The binder covers a largely helical surface on its target, a Streptomyces antitoxin of the Phd/YefM family from a type II toxin-antitoxin system. One stretch of that surface mixes acidic and hydrophobic side chains, another runs from hydrophobic residues to a pair of arginines, and a loop lies alongside.

Target sequence: MTIAAISYDLAMSDRPTVHSNQIAEARNVLGQVIARARFGGEPTVLINRGQKAGVIVSYEDFATLWELRSYLEELEESDGPNDKISARVLREALAIAKRRALDSS

The starting design is a helical minibinder of 93 residues: DKVTEEQLDELRRELRRVIKRALREKLAEAAKTLSEGEQARLRKKIERIVRFATRLLRYLMEPFAEDPRLSAEEAITAIIQLGHVLANFAVYV

A model of the two together, with the target as the first chain:
């Protein structure tokens, strides 16, 4: 199994296309940007002056992410040892993913 | 000494099943008290949460699998813990 074959298998399951647009381009076709996020699950990264300035996702994905933040905060406030372990695991994964995103070229 | 791609594929499949089972059980329990219309809405919500949690699992597995500080056994343990955290999150919502 090559890396390309494994990537194909993952793409066949749940990996959506992530689009990139300059902000001015996205503004001109905002309806299309929103539609592909809502109906296709395909986010759009907004580029400004050569930098990633933001991302457009569906409201449903944003709301689920917001619930994830709330869940993490509850785990961190809990006195349960299993909850503490869960919070640490999630925090470590998110921190590493953030560092990789910032270091990518 | 690193997690192989075959091990990662097996972990992905197993943990996806854990997430789907947890949500299937939540639907079955909730269905005991819900109308048919309410059940349909809950099923759509659960399907969205499964897709979201599965995408997170794939994305967040890579940091542990590629961490040079972790042995393969330590990475597998962390990935399994991550999968169960995501399953618990899925039923939390």
């Amino acid at each position: 199994m090559t890396i390309a074959a494994i990537s194909y298998d993952l793409a066949m399951s749940d990996r959506p296309t992530v689009h990139s647009n300059q902000i001015a381009e996205a503004r001109n076709v905002l309806g299309q940007v929103i539609a592909r996020a809502r109906f296709g699950g395909e986010p759009t990264v907004l580029i400004n002056r050569g930098q990633k300035a933001g991302v457009i996702v569906s409201y449903e994905d944003f709301a689920t992410l917001w619930e994830l933040r709330s869940y993490l905060e509850e785990l961190e406030e809990s006195d349960g040892p299993n909850d503490k372990i869960s919070a640490r695991v999630l925090r470590e994964a998110l921190a590493i993913a953030k560092r990789r995103a910032l270091d990518s070229s | 000494d690193k997690v192989t791609e075959e091990q990662l594929d097996e972990l992905r499949r197993e943990l996806r099943r854990v997430i789907k089972r947890a949500l299937r059980e939540k639907l079955a329990e909730a269905a005991k008290t819900l109308s048919e219309g309410e059940q349909a809405r809950l099923r759509k919500k659960i399907e969205r949460i499964v897709r979201f949690a599965t995408r997170l699992l794939r994305y967040l597995m890579e940091p542990f699998a590629e961490d040079p500080r972790l042995s393969a056994e330590e990475a597998i343990t962390a990935i399994i813990q991550l999968g169960h955290v995501l399953a618990n999150f899925a039923v939390y919502v």

All structures and binding effects described here are computed, not measured. Each round mutates the best design so far and is compared with it.

We begin with R55K, in the binder's second helix, where the arginine rests against target P16 and forms a salt bridge with target D61. The mutation is predicted to be harmless but brings no gain, so R55 stays. Lysine finds no lasting partner and the binder shifts position: keeping a charge does not guarantee keeping its contacts.

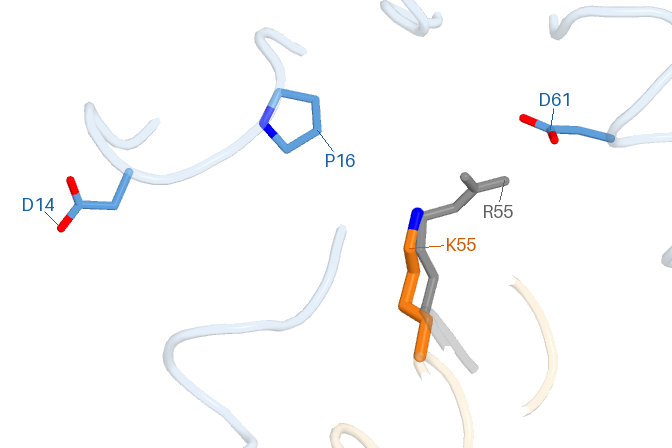
R55K near target D14, P16 and D61, with the old side chain gray, the new one orange and target residues blue. These views use one predicted model apiece and draw its polar contacts as dashes; the text goes by what most predictions agree on, which may be fewer bonds.

Round two combines F89Y in the third helix with Y92Q and V93A in the tail. F89 lies against target T64, E67, L68 and Y71; Y92 touches target Y71 and hydrogen-bonds to target E74; V93 meets target E67. The combination is predicted to be harmful and is dropped. No reliable bound arrangement emerges, and the blame cannot be assigned to one mutation.

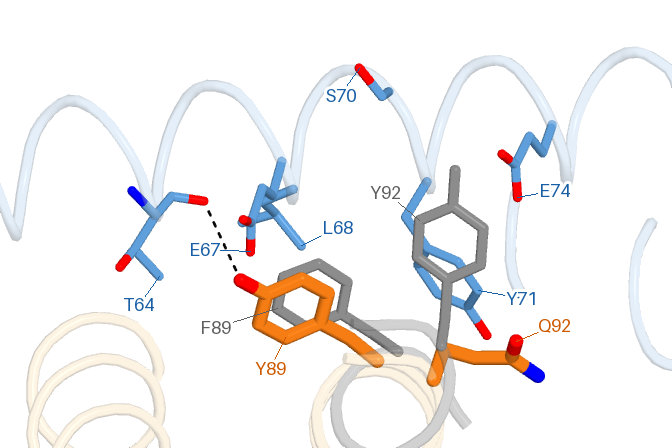
F89Y and Y92Q with target T64, E67, L68, S70, Y71 and E74.

Next, V85Q replaces a third-helix valine that contacts target S86. The prediction is that this is harmful, so valine remains. The binder's placement becomes uncertain, perhaps because a longer, polar side chain fits poorly beside the target's hydrophobic residues.

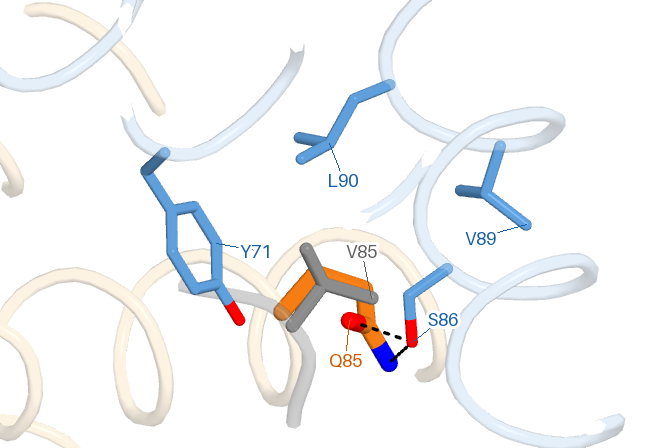
V85Q with target Y71, S86, V89 and L90.

One turn along, N88K changes an asparagine that only grazes target Y71. It is predicted to be harmless, though with some doubt, since the variant cannot be placed reliably on the target. The best design so far is unchanged.

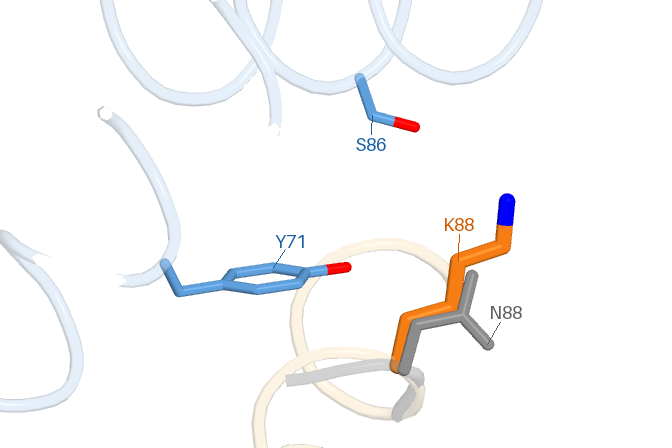
N88K beside target Y71 and S86.

Round five tries F64I, late in the second helix, where phenylalanine leans on target E92 and A93. This mutation is predicted to be helpful and is carried forward. Isoleucine keeps only the contact with target A93, and binder L82 leaves target V89, but binder D67 now touches target I96 and forms a salt bridge with target R99. The smaller side chain may let the neighboring loop settle closer. Binder R58 also approaches the like-charged target R15.

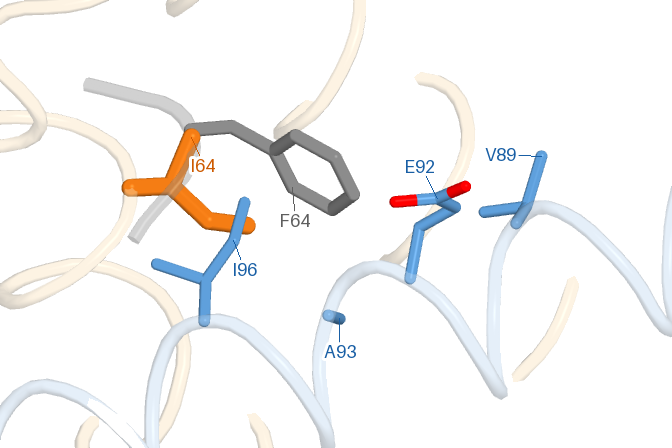
F64I with target V89, E92, A93 and I96.

In the same helix, E62Q neutralizes a glutamate that now pairs with target R15. The predicted effect is neutral, and E62 is retained. Glutamine holds no steady contact, which suggests that this salt bridge contributes little.

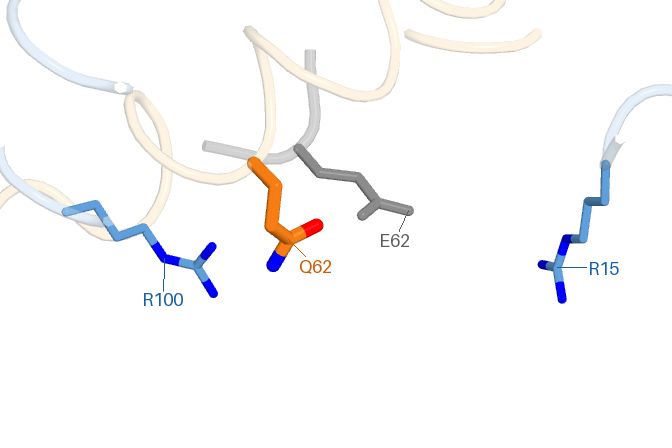
E62Q with target R15 and R100.

I64P returns to the isoleucine lying against target A93. Proline here is predicted to be very harmful and is rejected. The model gives no dependable complex. Proline lacks a backbone amide hydrogen and restricts backbone geometry, so it probably distorts the end of the second helix.

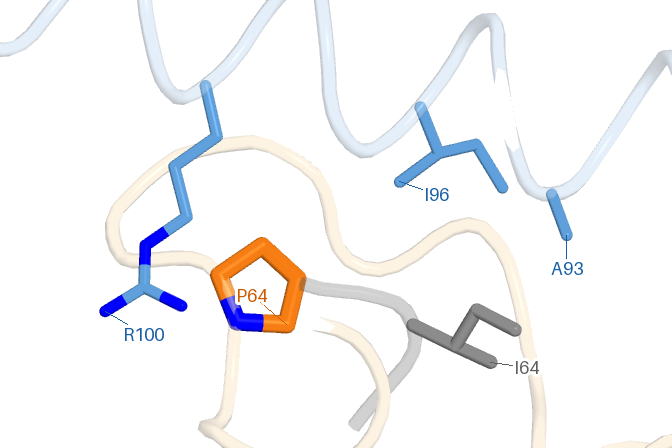
I64P laid onto the earlier design's pose, with target A93, I96 and R100.

Round eight makes R16L in the first helix, plus A78G and F89S in the third. R16 touches target L10, A78 brushes target V89, and F89 covers target T64, E67, L68 and Y71. Together they are predicted to be very harmful, and none is kept. The binding geometry is unresolved. Losing the aromatic ring is a plausible cause, but glycine can also loosen a helix, and the effects are not separated.

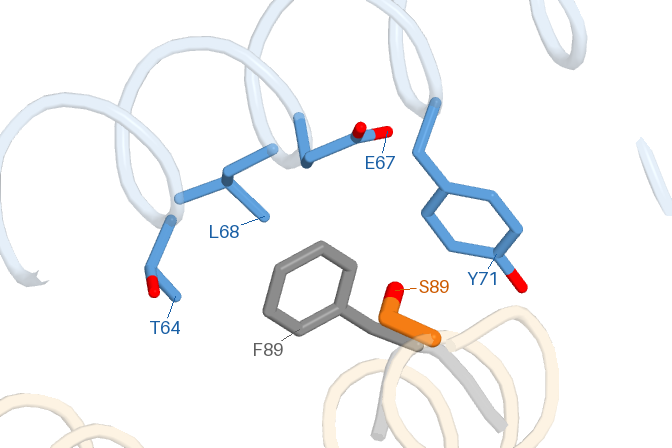
F89S laid onto the earlier design's pose, with target T64, E67, L68 and Y71.

I49R alters a second-helix isoleucine with no persistent target contact. It is predicted to be very helpful and joins F64I in the best design so far. The arginine lies along target E67 and forms a salt bridge with it, and neighboring binder R48 pairs with that glutamate too. A long, positive side chain seems to reach acidic surface that isoleucine cannot use. Among other adjustments, binder R58 moves away from target R15, possibly easing repulsion.

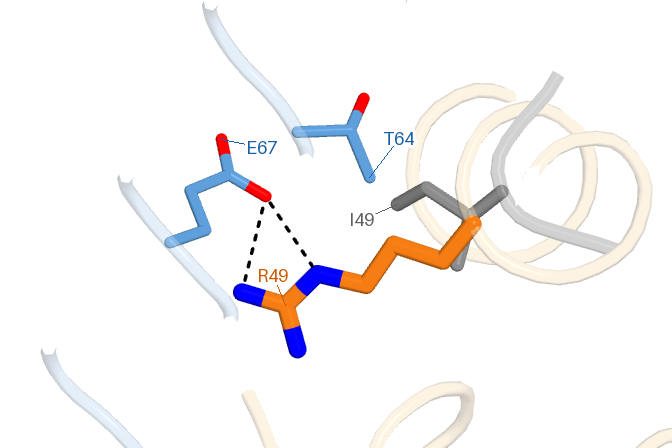
I49R with target T64 and E67.

Round ten brings L23A in the first helix, R58F in the second and Y92R in the tail. L23 touches target I6; R58 contacts target S13 and P16 and hydrogen-bonds to the backbone of target D14; Y92 engages target Y71 and E74. The set is predicted to be helpful, and all three are carried forward. A23 has no steady contact, F58 rests on target D14 and R15, and R92 stays against target Y71 while forming a salt bridge with target E74. Better charge matching at positions 58 and 92 could explain the gain, but no mutation is tested alone.

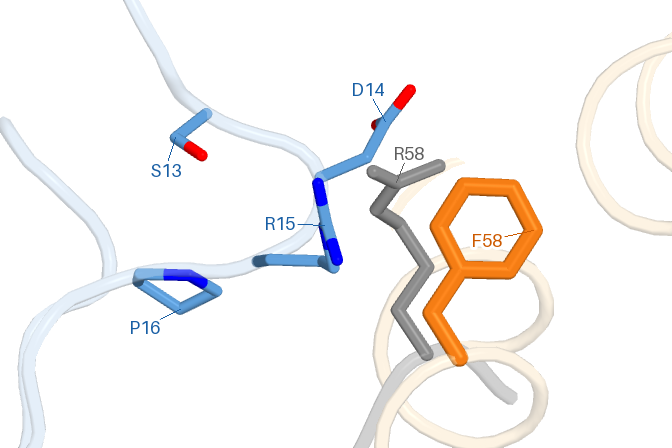
R58F with target S13, D14, R15 and P16.

R55S, Q81I and F89A come next. R55 contacts target D14, P16 and D61; Q81, in the third helix, touches target V89; F89 occupies its patch around target L68. This trio is predicted to be very harmful and is discarded. S55 hydrogen-bonds to the backbone of target D14 but loses the bridge to target D61, I81 still meets target V89, and A89 reaches only target Y71. Binder R48 also trades its bridge with target E67 for one with target E60. Shortening two large interface side chains is the likely cost.

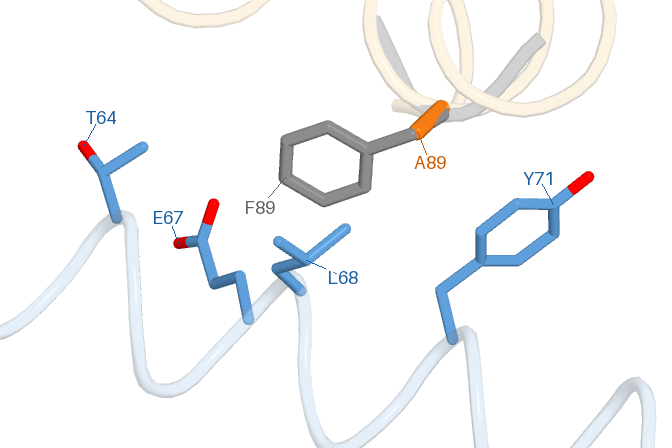
F89A with target T64, E67, L68 and Y71.

A78F enlarges the third-helix alanine that skims target V89. The added bulk is predicted to be harmless, without benefit, and is not adopted. The ring reaches target V89, E92 and A93, but binder P63 loses target I96 and binder I64 loses target A93. The gains and losses may cancel.

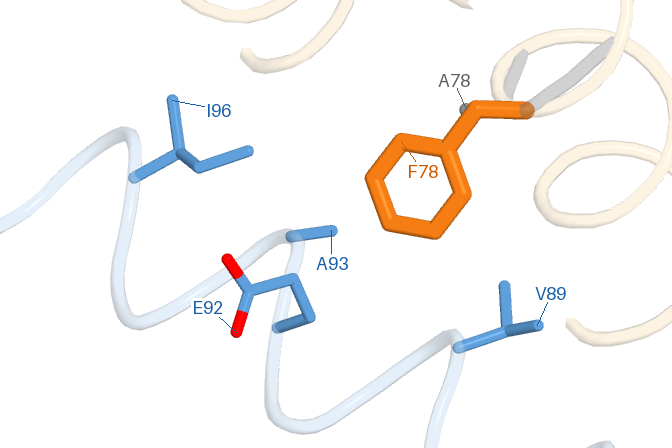
A78F with target V89, E92, A93 and I96.

P63Q replaces a second-helix proline nestled against target I96, A97 and R100. It is predicted to make little difference, so proline stays. Glutamine touches target A97 and hydrogen-bonds to target R100, which binder E66 also engages more fully. Polar contacts apparently compensate for the lost packing.

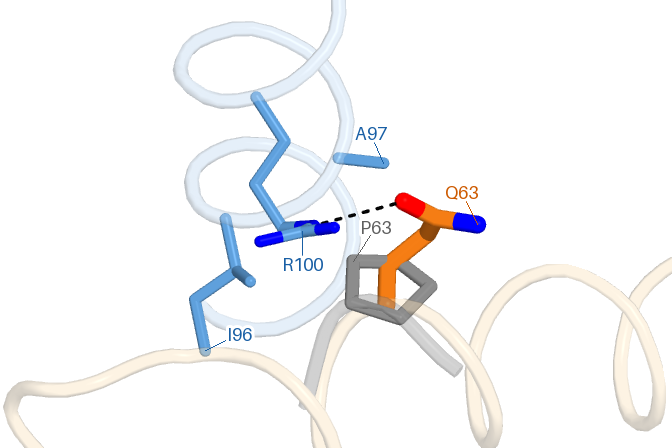
P63Q with target I96, A97 and R100.

Round fourteen places R51E, T54N and F58L along the second helix. R51 touches target M12 and pairs with target E60, T54 meets target D14, and F58 covers target D14 and R15. The result is predicted to be very harmful, and the mutations are set aside. E51 and N54 have no stable partners, while L58 hardly reaches target R15. Reversing a charge beside target E60 probably creates repulsion, although weaker packing on the target loop may matter as well.

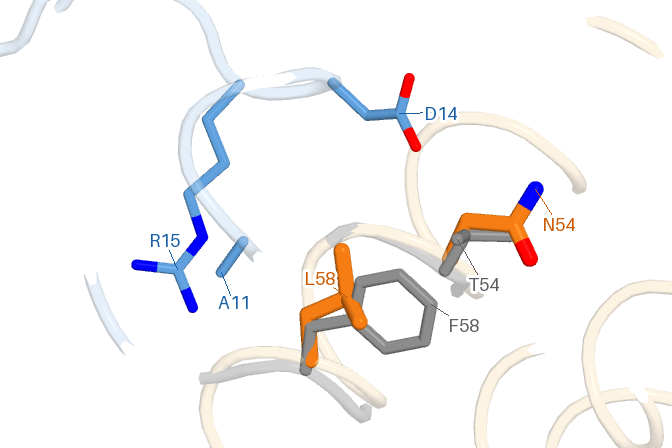
F58L and T54N with target A11, D14 and R15.

Earlier in that helix, K45R changes a lysine in marginal contact with target E67. The swap is predicted to be harmless but no improvement, leaving K45 in place. Arginine makes no lasting contact, so this position appears peripheral.

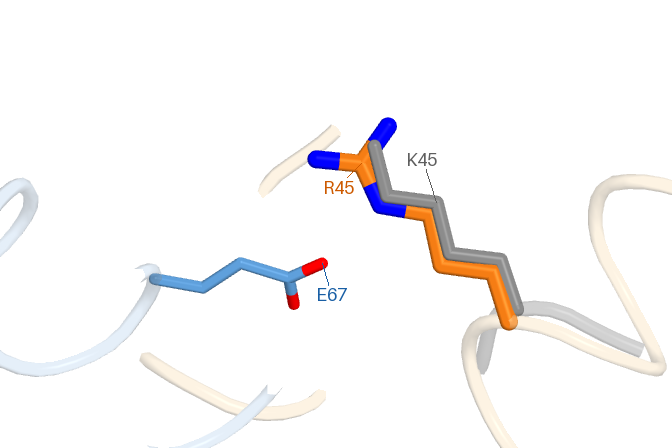
K45R near target E67.

F89I changes only the phenylalanine that spans target T64, E67, L68 and Y71. Isoleucine is predicted to be very harmful here, and F89 is retained. The new side chain keeps the first three contacts but misses target Y71. The binder shifts, and binder R16 loses a salt bridge with target D14. Hydrophobicity alone seems insufficient: the reach and flat face of the ring probably help seat the binder.

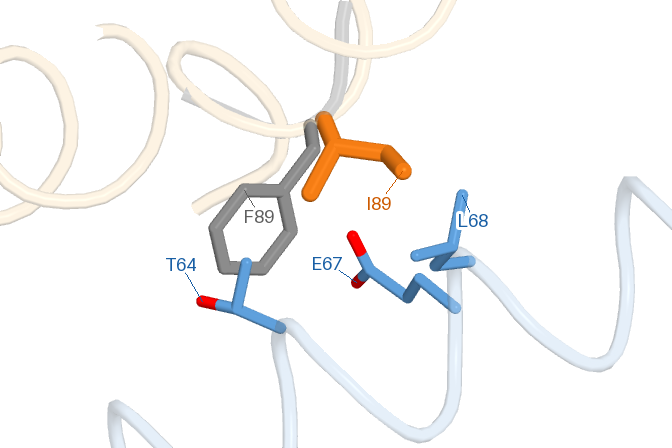
F89I with target T64, E67 and L68, with the old binder laid onto the new pose.

The best design overall comes from round ten. It carries L23A, I49R, R58F, F64I and Y92R, has a confidently modelled interface, and is predicted to be far better than the start.

Its sequence: DKVTEEQLDELRRELRRVIKRAAREKLAEAAKTLSEGEQARLRKKIERRVRFATRLLFYLMEPIAEDPRLSAEEAITAIIQLGHVLANFAVRV

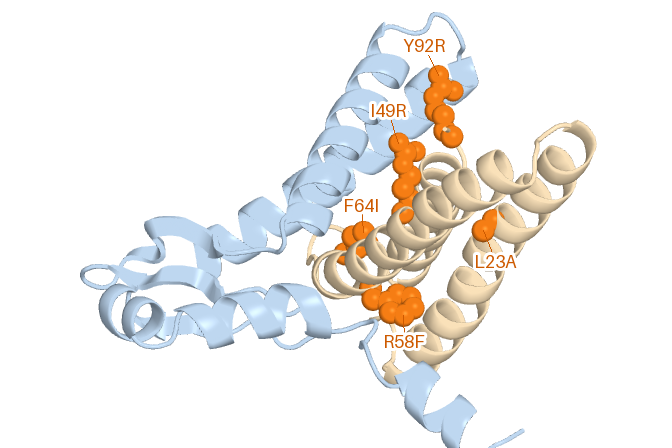
The whole final complex, with the target pale blue, the binder pale orange and side chains that differ from the start as orange spheres.

Against this target, the predictions favor positive side chains facing the acidic stretch. Binder R48, R49, R51, R55 and R92 form salt bridges across target E60, D61, E67 and E74, with R49 the clearest individual gain. They also favor phenylalanine at binder position 89, against target L68 and Y71. Every variant replacing it fares worse, though only isoleucine is tested alone.

Along the target's hydrophobic stretch from V89 to A97, the favored design uses aliphatic side chains at binder positions 60, 64, 82 and 85, with isoleucine preferred to phenylalanine at 64. Binder E66 and D67 complement target R100 and R99, and binder F58 covers the target loop, although its support comes only from combined mutations. The single substitutions tried at binder positions 45, 55, 62, 63, 78 and, less certainly, 88 change little. The predictions argue against proline at 64, glutamine at 85, a smaller side chain at 89 and, more tentatively, a negative charge facing target E60.